Interviewer: This site mixes positively charged arginines, greasy side chains and exposed loop backbone. How can one small binding surface satisfy all three?

Designer: In principle, acids suit the arginines, nonpolar or aromatic side chains suit the greasy patches, and hydrogen-bonding groups suit the backbone. The difficulty is placing them all at once. Everything here about binding is computational prediction; no experiment stands behind it.

Interviewer: The target is a penicillin-binding C-terminal domain-containing protein from an unclassified Elusimicrobiota bacterium, and this may be only one domain of it: MSKIAERLAVEKTTHINIAYPIEGEIVSSPHYTFQIGTAPEAMRVAVSIDGGEWQPCREALGLWWHDWQDYQPGRHQIQVRIEKERGRMEISPIRRFLVQF
The starting binder is a nanobody, numbered sequentially along its chain rather than by an antibody scheme: QVQLVESGGGLVQAGGSLRLSCVVSGSIFSTSVLGWYRQAPGKQRELVAAINSNGRTGYVDSVKGRFTISKDNAKKTVYLQMNSLKPEDTADYFCNLWGFRGDEDDVWGQGTQVTVSS

Backbone model:
Amino acid sequence: MSKIAERLAVEKTTHINIAYPIEGEIVSSPHYTFQIGTAPEAMRVAVSIDGGEWQPCREALGLWWHDWQDYQPGRHQIQVRIEKERGRMEISPIRRFLVQF
Amino acid sequence: QVQLVESGGGLVQAGGSLRLSCVVSGSIFSTSVLGWYRQAPGKQRELVAAINSNGRTGYVDSVKGRFTISKDNAKKTVYLQMNSLKPEDTADYFCNLWGFRGDEDDVWGQGTQVTVSS
């Protein structure tokens, strides 16, 4: 399997879908909410912003949410971590986006 | 394998205009995030403008209303139209393509010099 196909297969098979922000989204508002989908096995979800500490997401409407504000203009990234049964963890690829600069 | 080649820089009088071009060869263009950065002597490289896969754009405040980033997917070319140029815009301008999903390094061009005289 090629490097590209392997990367695409990993994205398709992960239990984490970062619905928002999309890759390269340009955020212009003073407040933003990350929207994360997961497989039903996810018991807890956390986000790391710019390599920072894992912060919990709240569950609502079958999705996971994290409100973000007081951010600087420029390039940003997040990763998402889910905890499944028996303490098993899965971490998403990095999602990158921009805040109006 | 991905290569970025900038062109269009030069010497221009204040108030003038230049159009920079960056031809991208090799990998994926239409789904990439592309940008223009600039670096003045003795300063850190700064992001000037970016365009994402959906065609949405962003600009640093100092160039808003004066600079326009655009792209032509068929020509695999990203442009920076620079109007109302000021001496403060003097810098080496670099085309940038984001690395694939963040697990690869960004790709950079060699740069094209823009000099704005008063």
What does it hold at the outset?

Designer: Mostly it uses CDR3, the third binding loop. The binder's Trp98 lies against the target's Gly24, Arg75, Arg96, Phe97 and Leu98, while its Asp103 and Asp106 form salt bridges with the target's Arg7 and Arg75. In CDR2, Asn52 hydrogen-bonds to the backbone of the target's Gly24.

Interviewer: The first step puts tyrosine in place of Phe100 and methionine in place of Arg101, both in CDR3. What happens?

Designer: The pair ranks lower in the predictions, so the starting design remains the parent sequence. Phe100 packs against the target's Arg7, and Arg101 pairs with its Glu11 despite sitting near the like-charged Arg7. The variant has no reliable modelled pose, but uncharged methionine cannot keep that salt bridge, which may contribute.

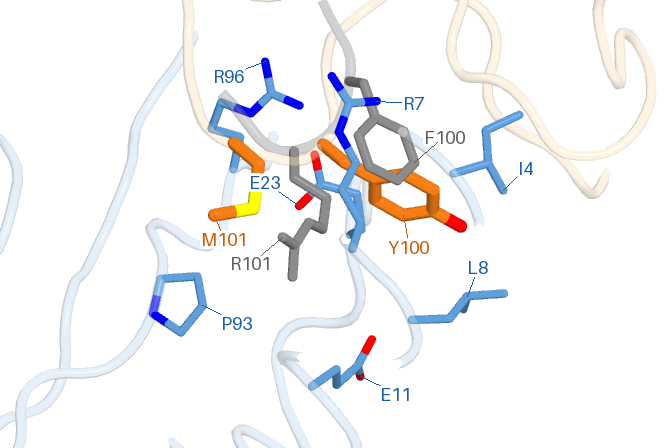
Methionine in place of Arg101 and tyrosine in place of Phe100 near the target's Arg7, Glu11 and Arg96, with old side chains gray, new ones orange and target residues blue. These views use one predicted model apiece and draw its polar contacts as dashes; the text goes by what most predictions agree on, which may be fewer bonds.

Interviewer: Next come asparagine in place of Tyr59 in CDR2, and glycine in place of Arg101, alanine in place of Gly102 and glutamine in place of Asp103 in CDR3.

Designer: Predicted binding is weaker, and the parent sequence stays. Tyr59 and Gly102 make only slight contacts, but Arg101 and Asp103 each hold a salt bridge, to the target's Glu11 and Arg7. Neither replacement carries a charge, so losing both pairs is a likely cause, though the new pose is too uncertain to confirm it.

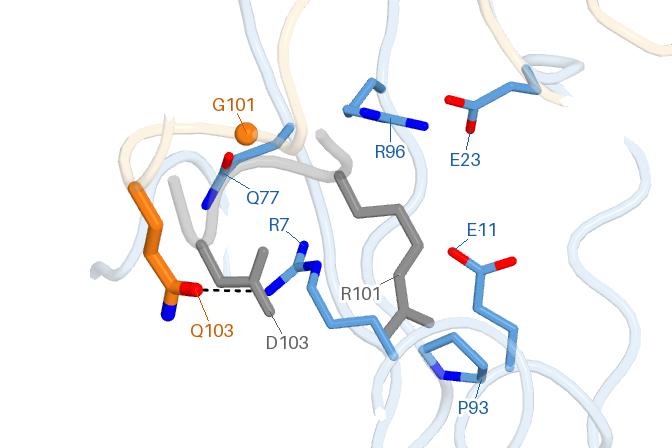
Glycine in place of Arg101 and glutamine in place of Asp103 near the target's Arg7, Glu11 and Arg96.

Interviewer: Then serine in place of Val33 in CDR1, tyrosine in place of Asn52 in CDR2, and threonine in place of Gly99 and glutamine in place of Phe100 in CDR3?

Designer: This set is expected to hurt, and it is not carried forward. Asn52 gives up its hydrogen bond to the backbone of the target's Gly24, a glycine that Val33 also grazes. Gly99 has a backbone hydrogen bond to the target's Arg96. With four mutations and no dependable pose, the cause stays open.

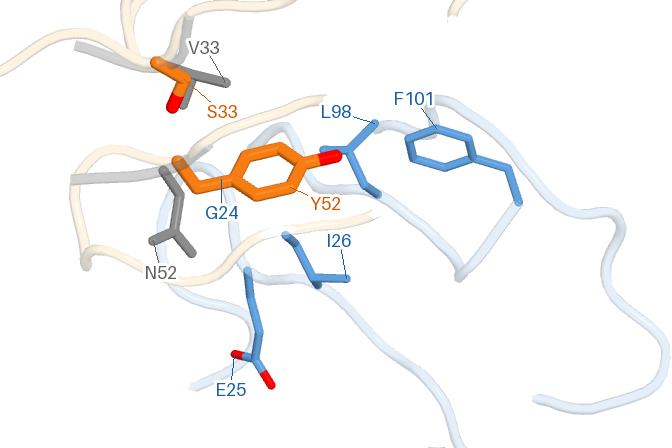
Tyrosine in place of Asn52 and serine in place of Val33, laid onto the earlier pose, near the target's Gly24, Ile26 and Leu98.

Interviewer: Two CDR2 mutations follow: glutamate in place of Asn54 and glutamine in place of Arg56.

Designer: The predicted effect is positive, and both mutations join the parent sequence. Glu54 now packs on the target's Ile22, and Gln56 hydrogen-bonds to the backbone of Ile26, where the old residues made only light contact. The pose shifts too: Leu47, in the framework, gains packing on the target's Leu98 and a backbone hydrogen bond to Gln100, while Trp98 leaves Gly24 and Gly99 loses its bond to Arg96. The new polar contact plausibly helps, but the two mutations are not separated.

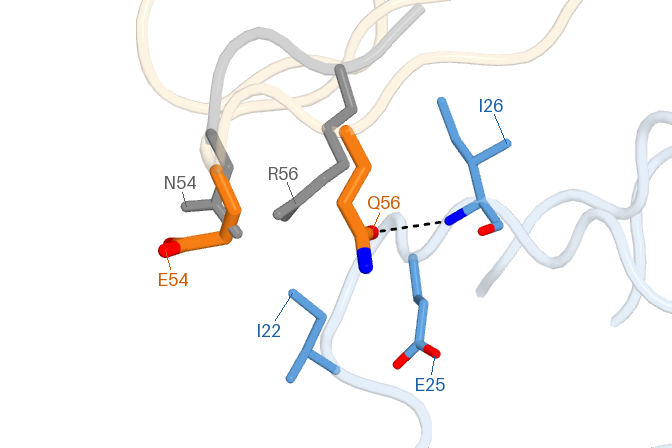
Glutamine in place of Arg56 and glutamate in place of Asn54 near the target's Ile22, Glu25 and Ile26.

Interviewer: What about isoleucine in place of both Gln56 and Trp98?

Designer: The pair ranks far lower by prediction, so the parent sequence is unchanged. Trp98 covers the target's Arg75, Arg96, Phe97 and Leu98, and Gln56 holds the backbone of Ile26. Isoleucine is smaller than tryptophan and, unlike glutamine, has no polar side chain; either loss could matter.

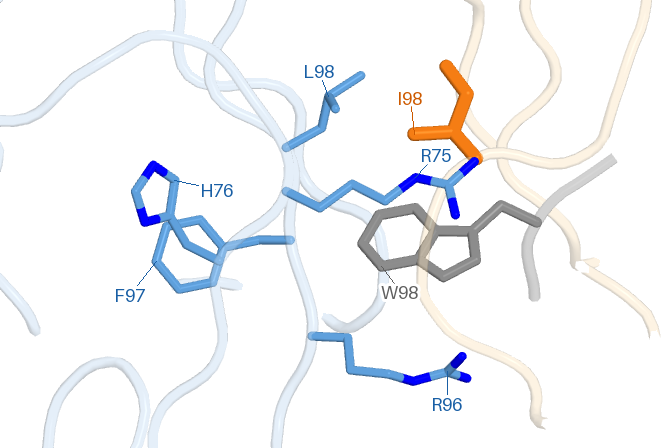
Isoleucine in place of Trp98, laid onto the earlier pose, near the target's Arg75, Arg96, Phe97 and Leu98.

Interviewer: And histidine in place of Tyr59 with alanine in place of Gly99?

Designer: The computed ranking barely moves, and neither mutation is kept. His59 still only grazes the target, at Gln100 and Phe101, and Ala99 has no steady contact. The binder's Asp105 also loses its salt bridge with the target's Arg96, with no visible penalty overall.

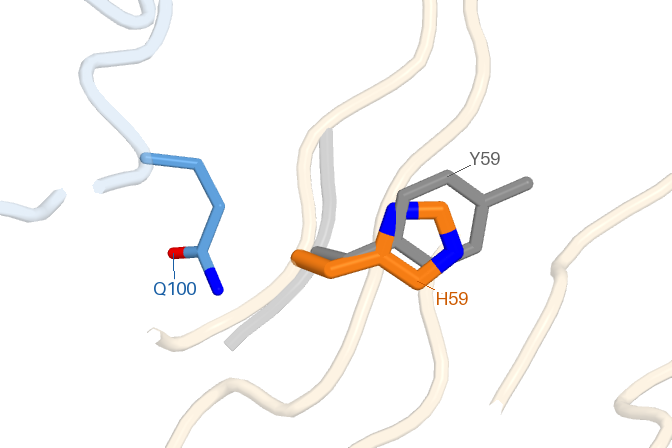
Histidine in place of Tyr59 near the target's Gln100.

Interviewer: Now glutamate in place of Ala50 in CDR2 and alanine in place of Phe100 in CDR3.

Designer: Predicted binding is much weaker, and the parent sequence stands. Ala50 sits lightly by the target's Ile26 and Leu98, and Phe100 by Arg96. A charged side chain beside two greasy residues is a plausible problem, but Phe100 changes as well and the pose is unresolved.

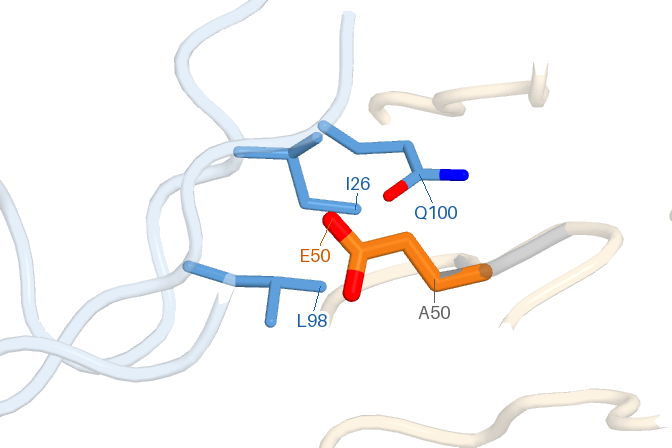
Glutamate in place of Ala50, laid onto the earlier pose, near the target's Ile26, Leu98 and Gln100.

Interviewer: Alanine in place of Ser32 in CDR1, plus leucine in place of Trp98?

Designer: The model expects this to hurt badly, so it is dropped. Ser32 has no steady target contact, whereas Trp98 has its broad patch across Arg75, Arg96, Phe97 and Leu98. That points to the loss of the large aromatic ring, without proving it.

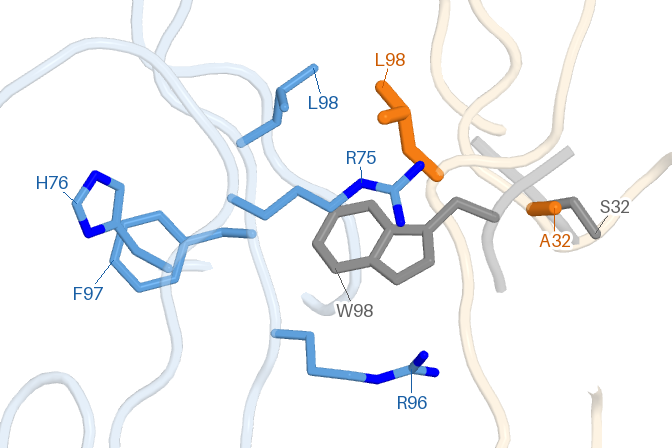
Leucine in place of Trp98 and alanine in place of Ser32, laid onto the earlier pose, near the target's Arg75, Arg96, Phe97 and Leu98.

Interviewer: The next step has arginine in place of Gly58 in CDR2, and isoleucine in place of Trp98, threonine in place of Gly99 and tryptophan in place of Glu104 in CDR3.

Designer: It is predicted to bind far worse, leaving the parent sequence as it is. Gly58 and Gly99 touch the target lightly and Glu104 not steadily, so Trp98 is again the main contact removed. Its smaller replacement may be the trouble, but a bulky, charged Arg58 could also contribute.

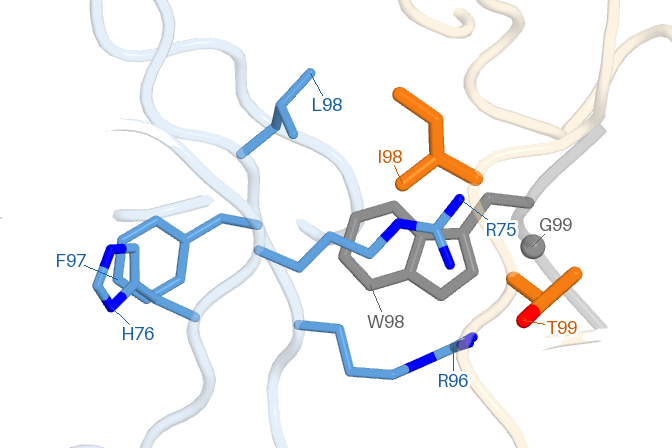
Isoleucine in place of Trp98 and threonine in place of Gly99, laid onto the earlier pose, near the target's Arg75, Arg96 and Phe97.

Interviewer: Consider tyrosine in place of Gln56, glutamine in place of Tyr59, glutamine in place of Trp98 and aspartate in place of Phe100.

Designer: The predicted effect is strongly negative, and none is retained. Gln56's bond to the Ile26 backbone and Trp98's packing are both put at risk. Glutamine is polar and lacks an aromatic ring, so it seems a poor match for the target's Phe97 and Leu98, though no single mutation is isolated.

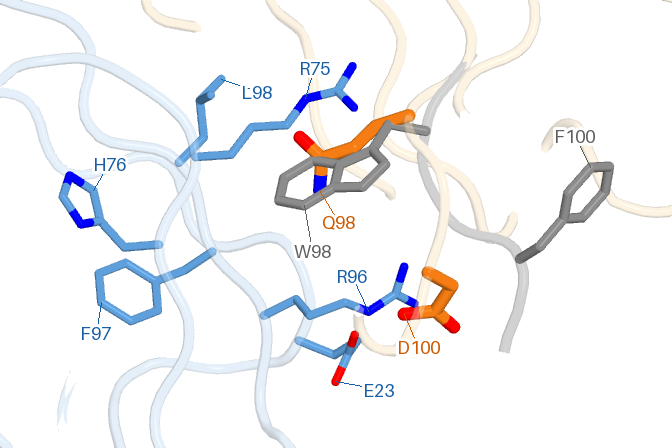
Glutamine in place of Trp98 and aspartate in place of Phe100, laid onto the earlier pose, near the target's Glu23, Arg75, Arg96 and Phe97.

Interviewer: Phenylalanine in place of Asp105 and asparagine in place of Asp106, then?

Designer: The variant ranks far lower in the computed order, so both aspartates remain. They pair with the target's Arg96 and Arg75 respectively, and both replacements are uncharged. Losing Asp106's pair is the likelier harm, since the Asp105 bridge already vanished in the histidine and alanine step at little predicted cost.

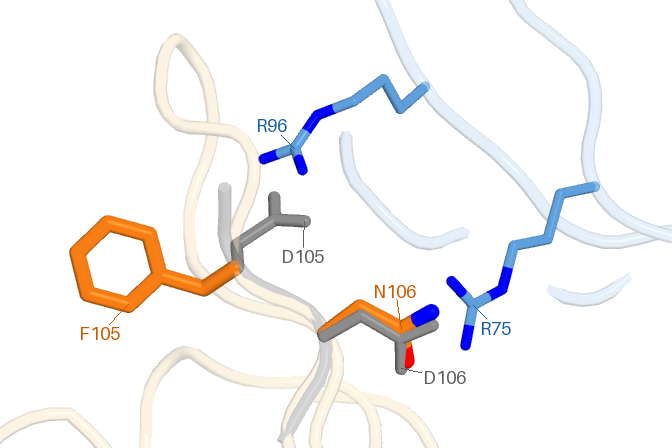
Asparagine in place of Asp106 and phenylalanine in place of Asp105, laid onto the earlier pose, near the target's Arg75 and Arg96.

Interviewer: Aspartate in place of Glu54, isoleucine in place of Gln56, isoleucine in place of Trp98 and serine in place of Gly99?

Designer: Predicted binding drops sharply, and the parent sequence holds. Glu54 packs on the target's Ile22; aspartate keeps the charge but is shorter. The set also removes Gln56's polar side chain and Trp98's ring, so the blame cannot be divided.

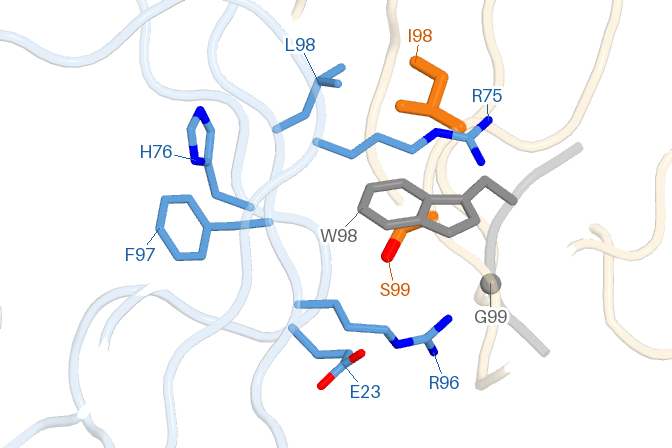
Isoleucine in place of Trp98 and serine in place of Gly99, laid onto the earlier pose, near the target's Arg75, Arg96, Phe97 and Leu98.

Interviewer: Back in CDR2, valine in place of Ile51 and arginine in place of Asn52.

Designer: This is expected to hurt a great deal and goes no further. Ile51 only brushes the target's Ile26, and valine is a mild change. Asn52 packs on Ile26 and hydrogen-bonds to the Gly24 backbone, so the larger, charged arginine is the more likely culprit.

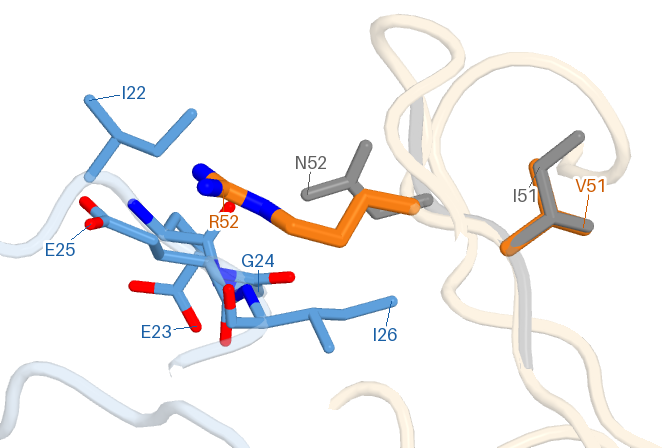
Arginine in place of Asn52 and valine in place of Ile51, laid onto the earlier pose, near the target's Gly24 and Ile26.

Interviewer: Phenylalanine in place of Ile51, alanine in place of Asn96, proline in place of Gly99 and tyrosine in place of Asp105?

Designer: It ranks far lower by prediction, with no change to the parent sequence. Asn96, in CDR3, hydrogen-bonds to the target's Arg75, which alanine's side chain cannot do. That loss may contribute, alongside three other mutations.

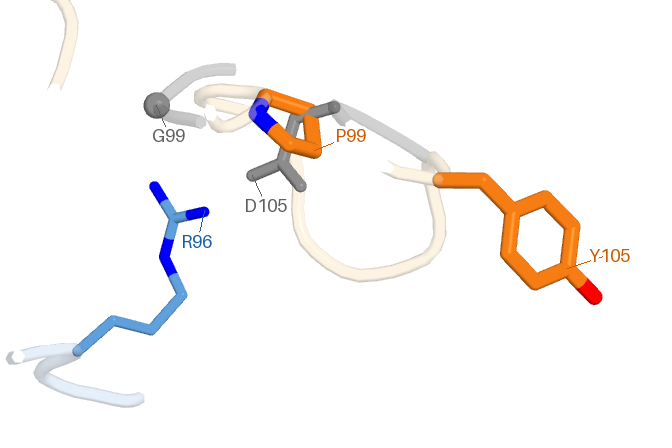
Proline in place of Gly99 and tyrosine in place of Asp105, laid onto the earlier pose, near the target's Arg96.

Interviewer: Tryptophan in place of Gln56, histidine in place of Gly58, glutamine in place of Asn96 and aspartate in place of Gly99?

Designer: The set is predicted to bind worse, and it is set aside. Gln56 and Asn96 both hold hydrogen bonds, to the Ile26 backbone and to Arg75 on the target. Tryptophan is much bulkier than glutamine, a possible reason, but the modelled pose cannot settle it.

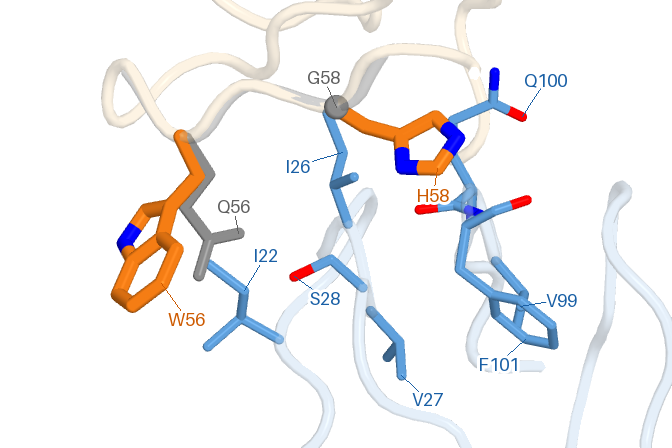
Tryptophan in place of Gln56 and histidine in place of Gly58, laid onto the earlier pose, near the target's Ile22, Ile26 and Gln100.

Interviewer: Isoleucine in place of Val33 in CDR1 and leucine in place of Phe100 in CDR3.

Designer: Predicted binding is far stronger, and both enter the parent sequence. Ile33 keeps Val33's packing on the target's Gly24 and adds Leu98. Leu100 packs on Glu23, Gly24 and Arg96, where Phe100 only grazed Arg96. Trp98 gives up Leu98, and Asp105 its bridge to Arg96. Added nonpolar contact probably outweighs those losses, but the two mutations' shares are unknown.

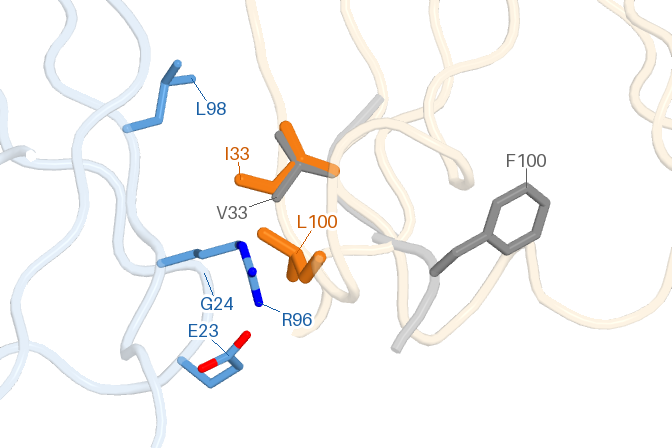
Leucine in place of Phe100 and isoleucine in place of Val33, with the old binder laid onto the new pose, near the target's Glu23, Gly24, Arg96 and Leu98.

Interviewer: Now methionine in place of Leu34 in CDR1, with aspartate in place of Gly99, tyrosine in place of Leu100 and tyrosine in place of Glu104 in CDR3.

Designer: The variant ranks higher in the predictions, and all four are carried forward. Tyr100 keeps packing on the target's Glu23 and Gly24 and gains a backbone hydrogen bond to Arg96. Arg101 now forms a salt bridge with Glu23, and Ile33 reaches Ile26. Met34, Asp99 and Tyr104 make no steady contact, so their contribution is unexplained.

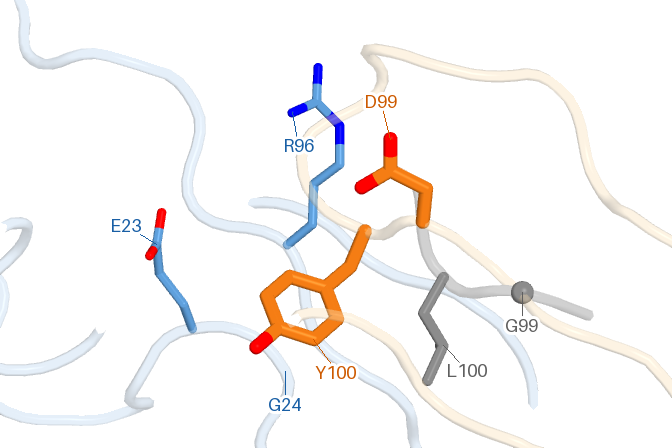
Tyrosine in place of Leu100 and aspartate in place of Gly99 near the target's Glu23, Gly24 and Arg96.

Interviewer: Leucine in place of Glu54 and phenylalanine in place of Gln56?

Designer: The model ranks it far lower, so the parent sequence stays. Leu54 touches the target's Ile22 as lightly as Glu54 now does. Phe56, without a polar side chain, loses the hydrogen bond to the Ile26 backbone. Tyr100's backbone bond and Arg101's salt bridge disappear too, despite new contacts from Val48 and Trp98.

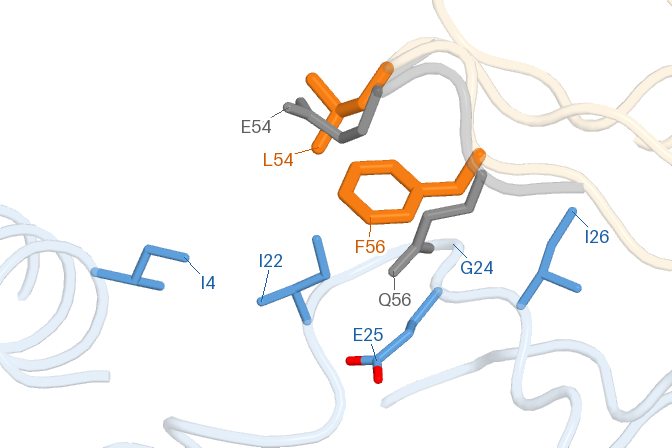
Phenylalanine in place of Gln56 and leucine in place of Glu54 near the target's Ile22, Gly24 and Ile26.

Interviewer: And serine in place of Gln56 with phenylalanine in place of Tyr100?

Designer: Predicted binding is much weaker, and neither is adopted. Ser56 is polar but shorter, and it loses the bond to the Ile26 backbone. Phe100 still packs on the target's Glu23 and Gly24, but its backbone bond to Arg96 is gone. Val48's new backbone bond to Gln100 does not appear to compensate.

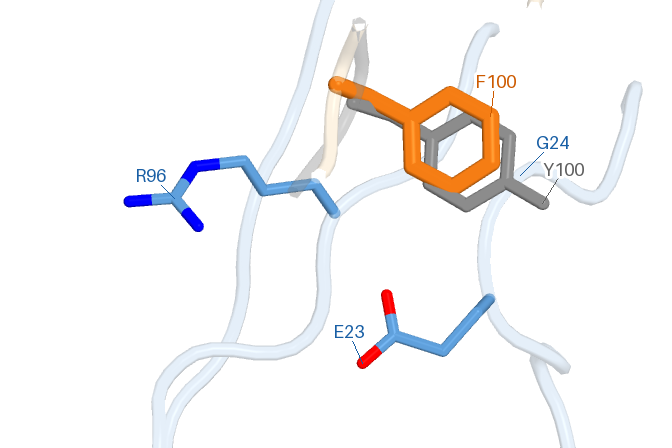
Phenylalanine in place of Tyr100 near the target's Glu23, Gly24 and Arg96.

Interviewer: Which sequence stands as the overall best?

Designer: The parent sequence from the step that brings in Tyr100 and Asp99. It ranks far higher than the starting design, though its modelled interface earns only moderate confidence: QVQLVESGGGLVQAGGSLRLSCVVSGSIFSTSIMGWYRQAPGKQRELVAAINSEGQTGYVDSVKGRFTISKDNAKKTVYLQMNSLKPEDTADYFCNLWDYRGDYDDVWGQGTQVTVSS

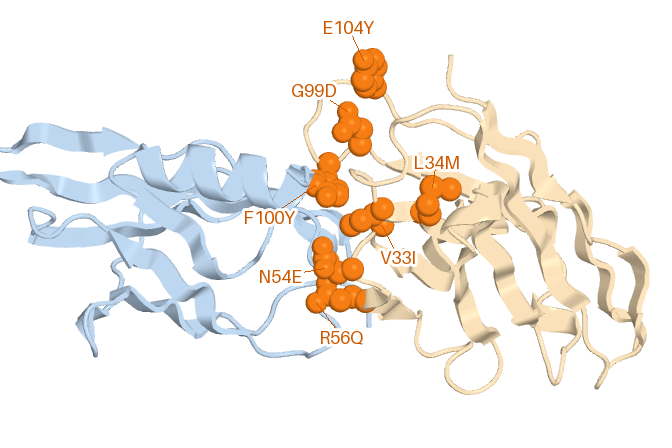
The whole final complex, with the target pale blue, the binder pale orange and side chains that differ from the start shown as orange spheres.

Interviewer: What, then, does this target want from a binder?

Designer: The predictions favor a large aromatic at 98, against the target's Arg75, Arg96 and Phe97. Isoleucine, leucine and glutamine there all accompany large predicted losses, though never alone. They also favor glutamine at 56 for the Ile26 backbone: every replacement tried, greasy, aromatic or small and polar, comes in a set that ranks lower. Asn52 looks similarly worth keeping for the Gly24 backbone, and Asn96 and Asp106 for Arg75.

At 33, a nonpolar side chain suits Gly24, Ile26 and Leu98; isoleucine appears in the strongest gain, serine in a losing set. Position 100 depends on its surroundings: tyrosine sits in a losing pair early and a winning set later, once Ile33 and Gln56 are present. Arg101 is best left able to pair with an acid, now Glu23.

What to avoid, with less certainty, is charge at 50, bulk at 52 and the loss of Asp106's charge. Position 99 tolerates alanine and, in the final setting, aspartate, so it seems a weaker lever. Most of these mutations arrive in company, so testing them singly would be the way to learn which truly matter.